The target is HigA from Rhodospira, a helix-turn-helix transcriptional regulator and antitoxin, possibly represented here by a single domain. The site is a mostly helical patch in its C-terminal half, and the binder is a nanobody.

Target sequence: MPPVTVHPIRTDADHRAALARIEHLMAADTPADDDELTVLAALVEDWEDRHIPMAPPEPLAAIRFRMEQQGLTLDDLAPLLGGQARAEDVLAGRRDLTVPMIRALRDHLGIPADVLIGHGPASAA

Starting nanobody: QVQLQESGGGLVQPGGSLRLSCAASGLSSSLSALSWYRQAPGKERELVATTLGSGSYAQYADSVKGRFTISRDNAKNTVSLQMNSLKPEDTAVYYCNLYQVVDDDEYEYWGQGTQVTVSS

Folding the sequences together gives this model.
């Protein structure tokens, strides 16, 4: 597996660049970029936890809000989150969102990826 | 192995209607996201409509809202697109798409496409 080259986030400019890179990789819609996305999400979360006066919206709260707003059920999310059991685990916080799940939520429910990445699976490391 | 087969395309005059159908076979799970995409000549493929596992949710591209209706029948493993008030701009090849995440892997399947032509 080839290494992924990333830079630490030390400044507001580094943060903006990392977000732009994430957005680009998500738009490319290829599974080959998942390792880079995972590392970038972790770096962004770490920087935001240290430098932003208010926490970003919690990703699960954003999903629950969209579900309430649109009348969605667990069965509606199941194809996006790996099946009913996995979707239940994700919504309960027992399982992290993966990059494929984030892409699916963005594409099929219109939830912005930057909202979902703030507390995504990479941040659990 | 999942296979998707579209039908119902054809030639229609502006203002007319068509109903597209997509039959899915080889599914190992009863739940999936089912969508219609279209690609006009010289343009990128674009999402037209999507529905989710229950069939009660639908999202549409702005250009087709109020004119197109997606529906699914989980007992028959079919998804349909009712297209009303058709315009020449709707001319494209329409593709059925099935999407699901299984065991943290994405699976995406496409049909062969069906031509829709709106012309006088």
């Amino acid at each position: 597996m080839p290494p992924v080259t990333v830079h630490p986030i030390r400044t507001d400019a580094d943060h903006r660049a990392a977000l732009a890179r994430i957005e680009h990789l998500m738009a490319a819609d290829t599974p080959a970029d998942d390792d880079e996305l995972t590392v970038l999400a972790a770096l962004v979360e770490d920087w935001e936890d240290r430098h932003i006066p208010m926490a970003p919206p919690e990703p699960l709260a954003a999903i629950r809000f969209r579900m309430e707003q649109q009348g969605l059920t667990l069965d509606d999310l199941a194809p996006l989150l790996g099946g009913q059991a996995r979707a239940e685990d994700v919504l309960a916080g027992r399982r992290d969102l993966t990059v494929p799940m984030i892409r699916a939520l963005r594409d099929h429910l219109g939830i912005p990826a930057d909202v979902l990445i703030g507390h995504g699976p990479a941040s659990a490391a | 192995q999942v296979q998707l087969q579209e039908s119902g395309g054809g030639l229609v005059q502006p203002g007319g209607s068509l109903r597209l159908s997509c039959a899915a076979s080889g599914l190992s799970s009863s739940l999936s996201a089912l969508s219609w995409y279209r690609q006009a000549p010289g343009k990128e493929r674009e999402l037209v409509a999507t529905t989710l596992g229950s069939g009660s949710y639908a999202q549409y591209a702005d250009s087709v809202k109020g004119r197109f209706t997606i529906s699914r029948d989980n007992a028959k493993n079919t998804v349909s697109l009712q297209m009303n008030s058709l315009k020449p701009e709707d001319t494209a090849v329409y593709y059925c798409n099935l999407y699901q995440v299984v065991d943290d892997d994405e699976y995406e399947y496409w049909g062969q496409g069906t031509q829709v032509t709106v012309s006088s």

Residues are numbered sequentially along each chain, without an antibody numbering scheme. The site spans the target's Gln70 to Arg86 and Pro100 to Gly110. Each trial alters the template, meaning the best design so far. All structures and outcomes here are model predictions that have not been tested in the laboratory.

## Trial 1: S32V

Problem: The binder's Ser32, in CDR1, only grazes the target's Pro79. What does the change S32V do?

Solution: Computed binding goes up, and Val32 joins the template. It too only grazes Pro79, so the contacts do not explain the gain. A branched, nonpolar side chain may help steady the loop.

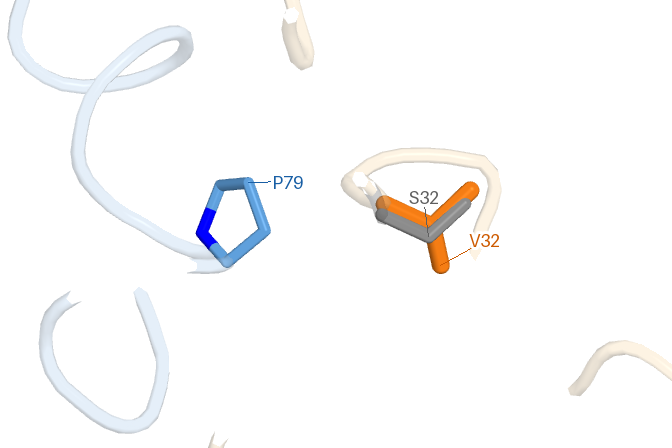
S32V beside the target's Pro79, with the old side chain gray, the new one orange and target residues blue. In every panel, a dashed line is a polar contact in that particular model; only those that persist from model to model count as bonds in the text.

## Trial 2: S54R and Y57G

Problem: In CDR2, Ser54 hydrogen-bonds to the target's Asp76 through both backbone and side chain. Tyr57 rests against the target's Gln70, Leu72 and Leu109 and hydrogen-bonds to the backbone of His108. How does S54R with Y57G fare?

Solution: The pair comes out far behind in the prediction, with no reliable pose. Losing the serine hydroxyl or the tyrosine ring could each be costly, and this trial cannot separate them.

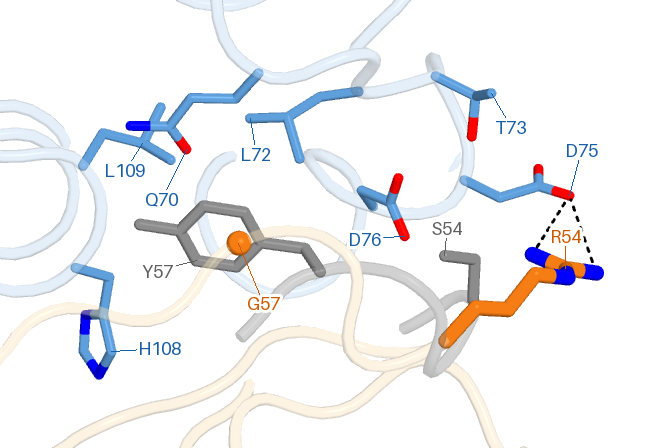
Y57G and S54R, with target residues including Gln70, Leu72, Asp76, His108 and Leu109.

## Trial 3: L31P

Problem: Leu31 in CDR1 lies against the target's Asp75, Ala78 and Gln84. What follows from L31P?

Solution: Computed binding goes down. Pro31 touches Ala78 and Pro79 but misses Asp75 and Gln84. The binder's Ala33 gains contact with Pro79 and Tyr57 hydrogen-bonds to Gln70, while Tyr99 leaves His108 and Gln100 leaves Pro79. Proline's shorter reach and rigid backbone probably shift the fit.

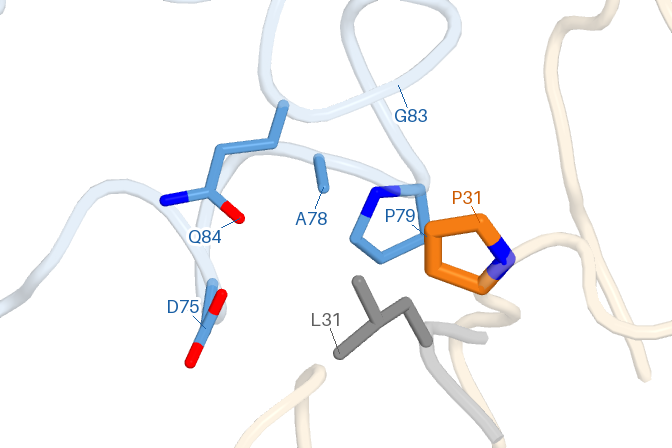
L31P among the target's Asp75, Ala78, Pro79, Gly83 and Gln84.

## Trial 4: L31I and Y99R

Problem: Leu31 contacts the target's Asp75, Ala78 and Gln84, while Tyr99 in CDR3 sits against its Leu80, Ala104 and His108. What happens with L31I and Y99R?

Solution: This design falls behind the template in the prediction, and its placement is uncertain. Arginine may suit Tyr99's largely nonpolar surroundings poorly, though isoleucine's different branching could also contribute.

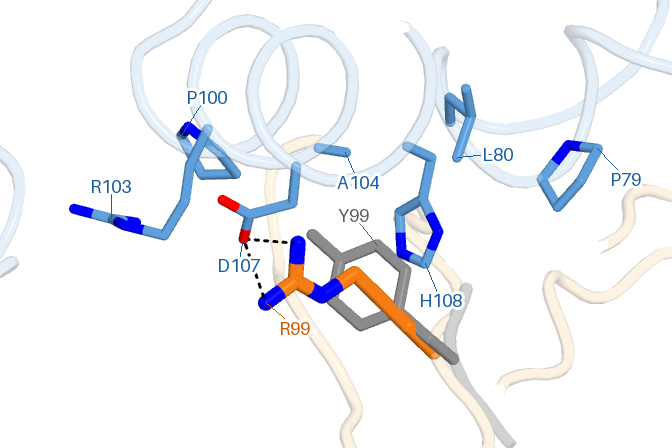
Y99R, with target residues including Leu80, Ala104 and His108.

## Trial 5: G53R and G55F

Problem: In CDR2, Gly53 brushes the target's Asp75 and Asp76, and Gly55 brushes Asp76. What is the effect of G53R with G55F?

Solution: Computed binding drops sharply, and no dependable pose emerges. Arginine would complement the nearby acids in charge, but two large side chains may crowd the loop or disturb a turn that relies on glycine. Neither change can be singled out.

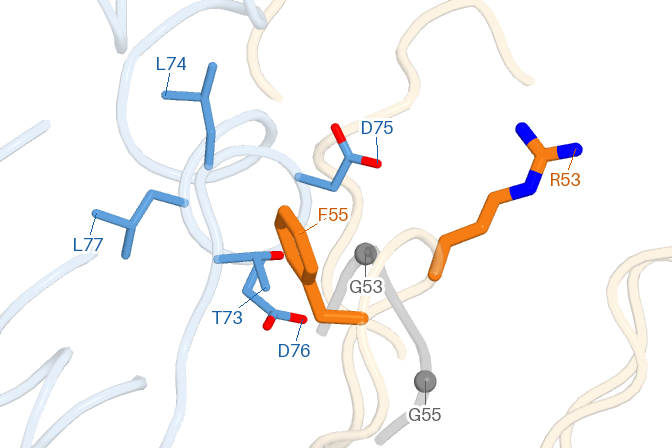
G55F and G53R laid onto the earlier design's pose, beside the target's Thr73 through Leu77.

## Trial 6: S54R and D103E

Problem: Ser54 hydrogen-bonds to the target's Asp76, and Asp103 in CDR3 lies against the target's Arg86 in a salt bridge. How do S54R and D103E compare?

Solution: They come out behind in the prediction. Arg54 forms a salt bridge with Asp75 in place of the Asp76 bonds, and Glu103 only skims Gly82 and Arg86. The binder's Leu47 and Leu52 pick up the target's Asp107 and Leu109, respectively, but Tyr99 loses His108 and Glu106 loses its salt bridge to Arg103. The new pairing apparently cannot repay these losses, and keeping a charge need not keep its partner.

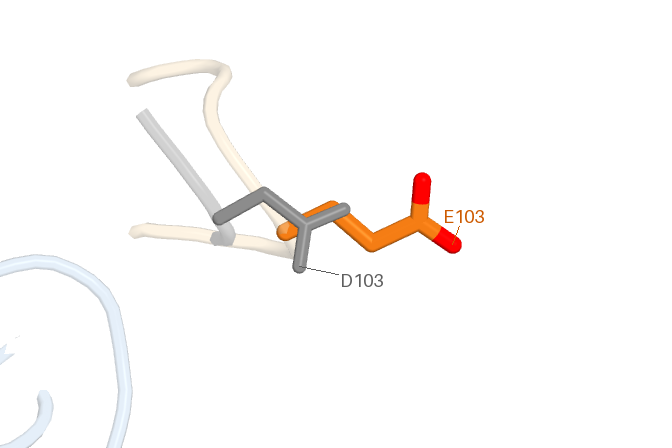
D103E, with the old binder laid onto the new pose and no target residue close enough to draw.

## Trial 7: L31F and Q59D

Problem: Leu31 meets the target's Asp75, Ala78 and Gln84, and Gln59 in CDR2 lightly touches its His108 and Leu109. Where do L31F and Q59D lead?

Solution: Computed binding goes down steeply, leaving the pose in doubt. The ring may fit poorly at position 31, or the new charge may be unwelcome beside Leu109, or both.

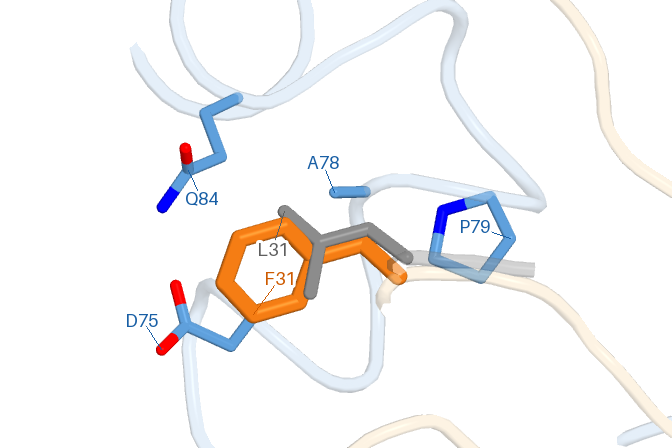
L31F near the target's Asp75, Ala78, Pro79 and Gln84.

## Trial 8: L52F

Problem: Leu52 in CDR2 nestles against the target's Asp76 and Leu80. What does L52F do?

Solution: It lands far behind in the prediction, without a trustworthy pose. Both residues are hydrophobic, so the likely difficulty is the size and shape of the rigid ring.

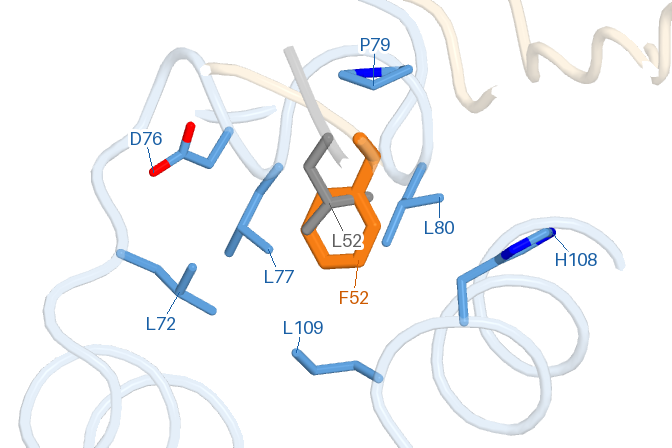
L52F, with target residues including Leu72, Asp76, Leu80 and His108.

## Trial 9: Y57M

Problem: Tyr57 covers the target's Gln70, Leu72 and Leu109 and hydrogen-bonds to the His108 backbone. How does Y57M fare?

Solution: Computed binding falls a long way, and the model cannot place the binder with confidence. Methionine offers nonpolar surface but lacks the flat ring and hydroxyl, which suggests that hydrophobicity alone is insufficient here.

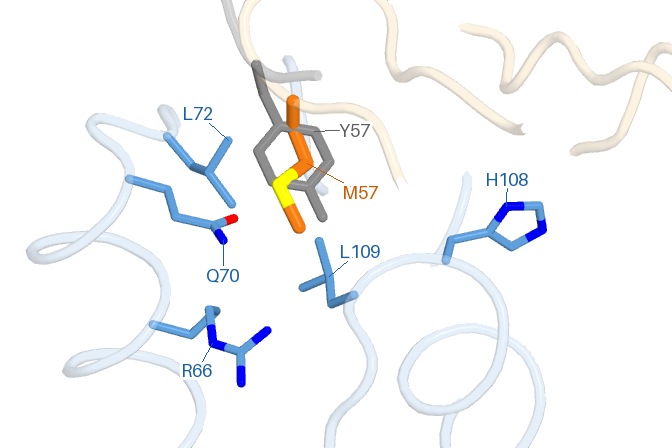
Y57M beside the target's Arg66, Gln70, Leu72, His108 and Leu109.

## Trial 10: E106M

Problem: Glu106 in CDR3 leans on the target's Pro100 and forms a salt bridge with its Arg103. What comes of E106M?

Solution: Computed binding goes down, and the pose is unsettled. Methionine has a similar reach but no charge, so losing the pairing with Arg103 is a plausible cause.

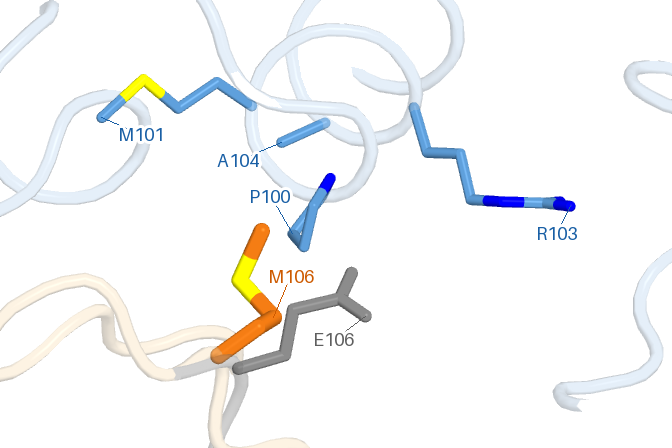
E106M near the target's Pro100, Met101, Arg103 and Ala104.

## Trial 11: Y57D

Problem: Tyr57 has the target's Gln70, Leu72 and Leu109 as neighbors and the His108 backbone as a hydrogen-bond partner. What about Y57D?

Solution: The variant trails far behind in the prediction and has no convincing pose. Aspartate is short and brings a charge toward the leucines. Together with the methionine result, this points to a need for tyrosine's ring, its hydroxyl or both.

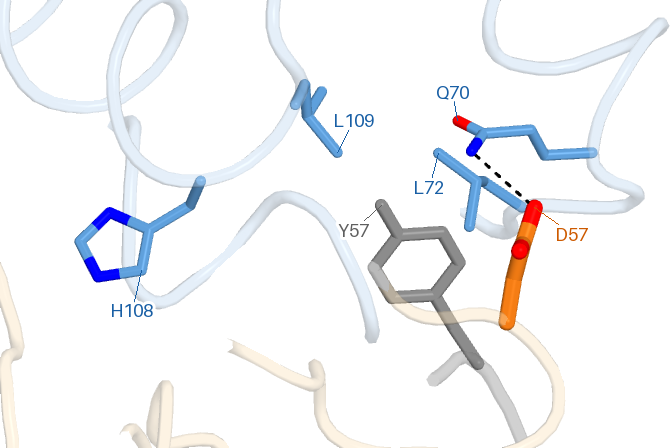
Y57D beside the target's Gln70, Leu72, His108 and Leu109.

## Trial 12: V101I

Problem: Val101 in CDR3 makes backbone-to-backbone hydrogen bonds with the target's Pro79 and Gly82 and presses against Leu80 and Gly82. What does V101I do?

Solution: Computed binding rises sharply, and Ile101 enters the template. It keeps the side-chain contacts and also reaches the target's Pro100 and Met101. Its backbone now pairs with Pro79 and Gly83, while the binder's Tyr99 loses touch with Leu80. The gain could come from the added nonpolar contact or from the resettled backbone.

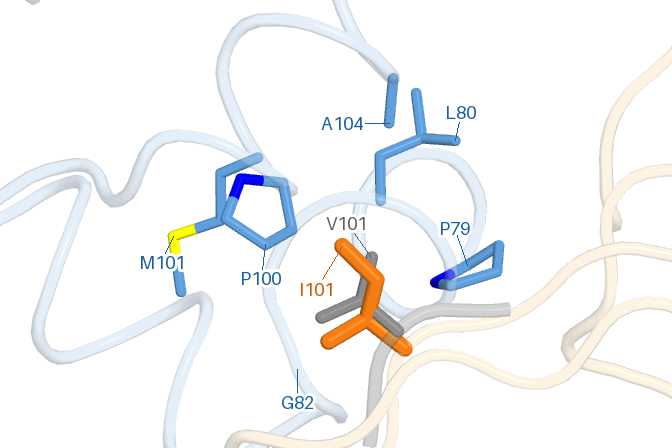
V101I, with target residues including Pro79, Leu80, Gly82, Pro100 and Met101.

## Trial 13: L31N and E106L

Problem: Leu31 now contacts the target's Asp75 and Gln84, while Glu106 touches its Pro100 and pairs with its Arg103. What results from L31N with E106L?

Solution: The design comes out far behind in the prediction. Asn31 only grazes Asp75 and Pro79, and Leu106 only grazes Pro100, with no salt bridge. Both positions lose contacts, so both may contribute.

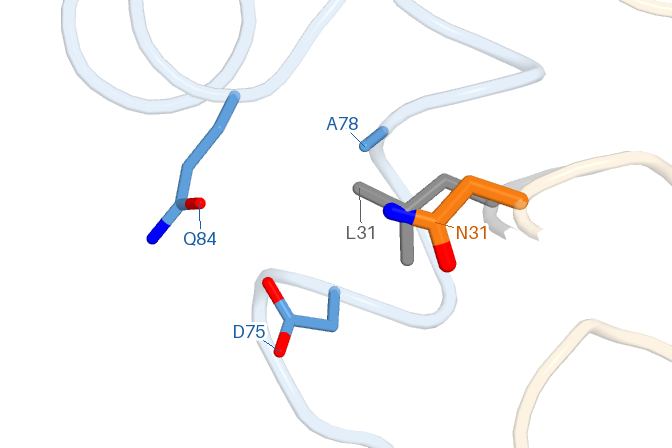
L31N near the target's Asp75, Ala78 and Gln84.

## Trial 14: I101A

Problem: Ile101 lies against the target's Leu80, Gly82, Pro100 and Met101, and its backbone bonds to Pro79 and Gly83. How does I101A compare?

Solution: Computed binding is about level, and the template keeps Ile101. Ala101 gives up the packing but retains the backbone bonds. The binder's Tyr99 regains Leu80, and Gln100 loses Pro79. Since so small a residue does about as well, extra bulk is unlikely to explain isoleucine's advantage over valine. The backbone arrangement shared by alanine and isoleucine may matter more.

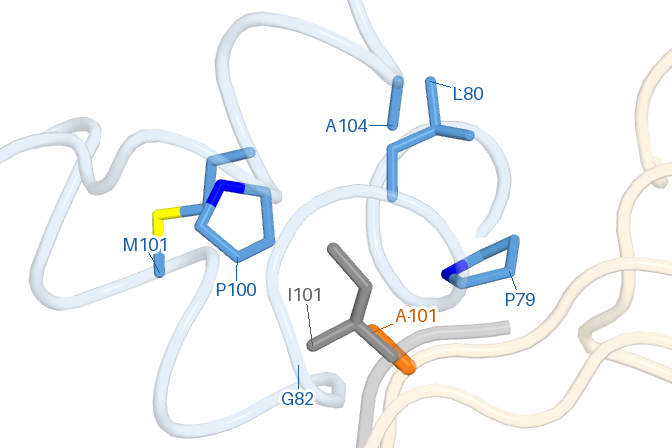
I101A, with target residues including Pro79, Leu80, Gly82, Pro100 and Met101.

## Trial 15: L52F

Problem: Leu52 still rests on the target's Asp76 and Leu80. What does L52F do in the template containing Ile101?

Solution: Computed binding again goes down heavily. Phe52 touches the target's Leu72, Asp76, Leu77, Leu80, His108 and Leu109, but the binder's Leu31 loses Asp75 and Tyr57 loses its hydrogen bond to His108. The ring seems to wedge in at its neighbors' expense, so a wider spread of contacts need not mean a better fit.

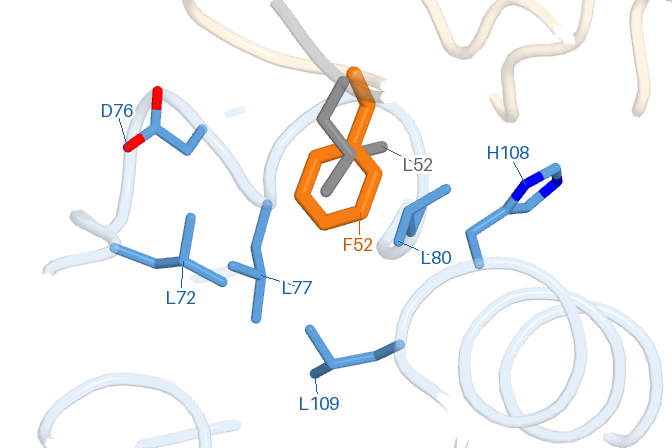
L52F, with the old binder laid onto the new pose, among the target's Leu72, Asp76, Leu77, Leu80, His108 and Leu109.

## Trial 16: T50L and G53P

Problem: In CDR2, Thr50 touches and hydrogen-bonds to the target's His108, and Gly53 brushes its Asp76. What happens with T50L and G53P?

Solution: The pair comes out ahead in the prediction, and both changes are kept. Leu50 lies against His108 without the hydrogen bond, and Pro53 meets Asp75, Asp76 and Pro79. The binder's Leu31 regains Ala78 and Tyr99 regains Leu80, while Ala33 leaves His108, Leu52 leaves Leu80 and Ile101 loses its Gly83 bond. Proline may fill a gap and stiffen the loop, and leucine may suit the histidine ring, but neither change is tested alone.

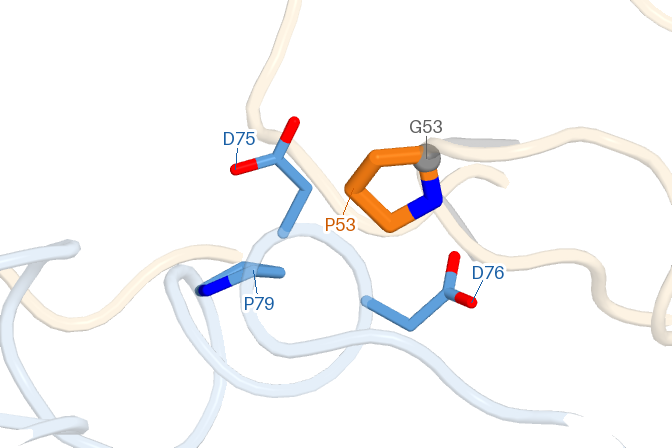
G53P beside the target's Asp75, Asp76 and Pro79.

## What the target favors

The best design carries S32V, T50L, G53P and V101I. It comes out far ahead of the starting nanobody in the prediction, and its interface is modeled with confidence.

Final nanobody: QVQLQESGGGLVQPGGSLRLSCAASGLSSSLVALSWYRQAPGKERELVALTLPSGSYAQYADSVKGRFTISRDNAKNTVSLQMNSLKPEDTAVYYCNLYQIVDDDEYEYWGQGTQVTVSS

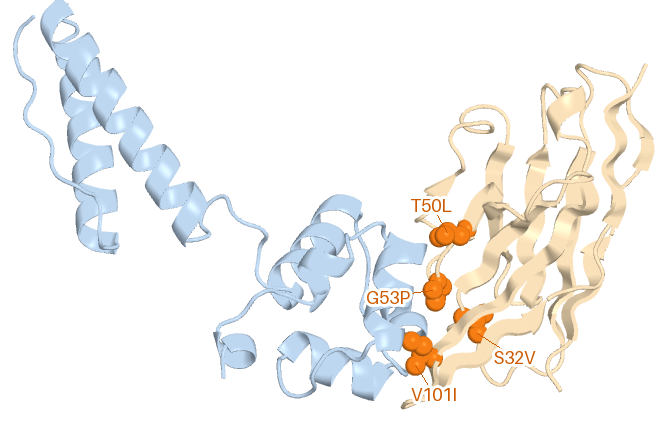
The whole final complex, with the target pale blue, the binder pale orange and side chains that differ from the start as orange spheres.

In CDR1, the predictions favor Leu31 against the target's Asp75, Ala78 and Gln84, with valine rather than serine at position 32. In CDR2 they favor aliphatic Leu52 beside Asp76 and His108, and Tyr57 across Gln70, Leu72 and Leu109, bonded to the His108 backbone. Leu50 and Pro53 are supported as a pair. Small, polar Ser54 bonds to Asp76, although its role is never isolated.

In CDR3, the modeled interface uses aromatic Tyr99 against the target's Leu80, Ala104 and His108, also never changed alone. Position 101 bonds through its backbone to Pro79, with isoleucine preferred to valine and alanine about equal to isoleucine. Acidic side chains meet the target's arginines: the binder's Asp103 and Asp104 pair with Arg86, and its Glu106 with Arg103.

The predictions argue against phenylalanine at binder position 52, methionine or aspartate at 57, proline at 31 and an uncharged replacement at 106. Arginine at 53, 54 or 99 appears only in paired changes that fall behind, so it warrants caution.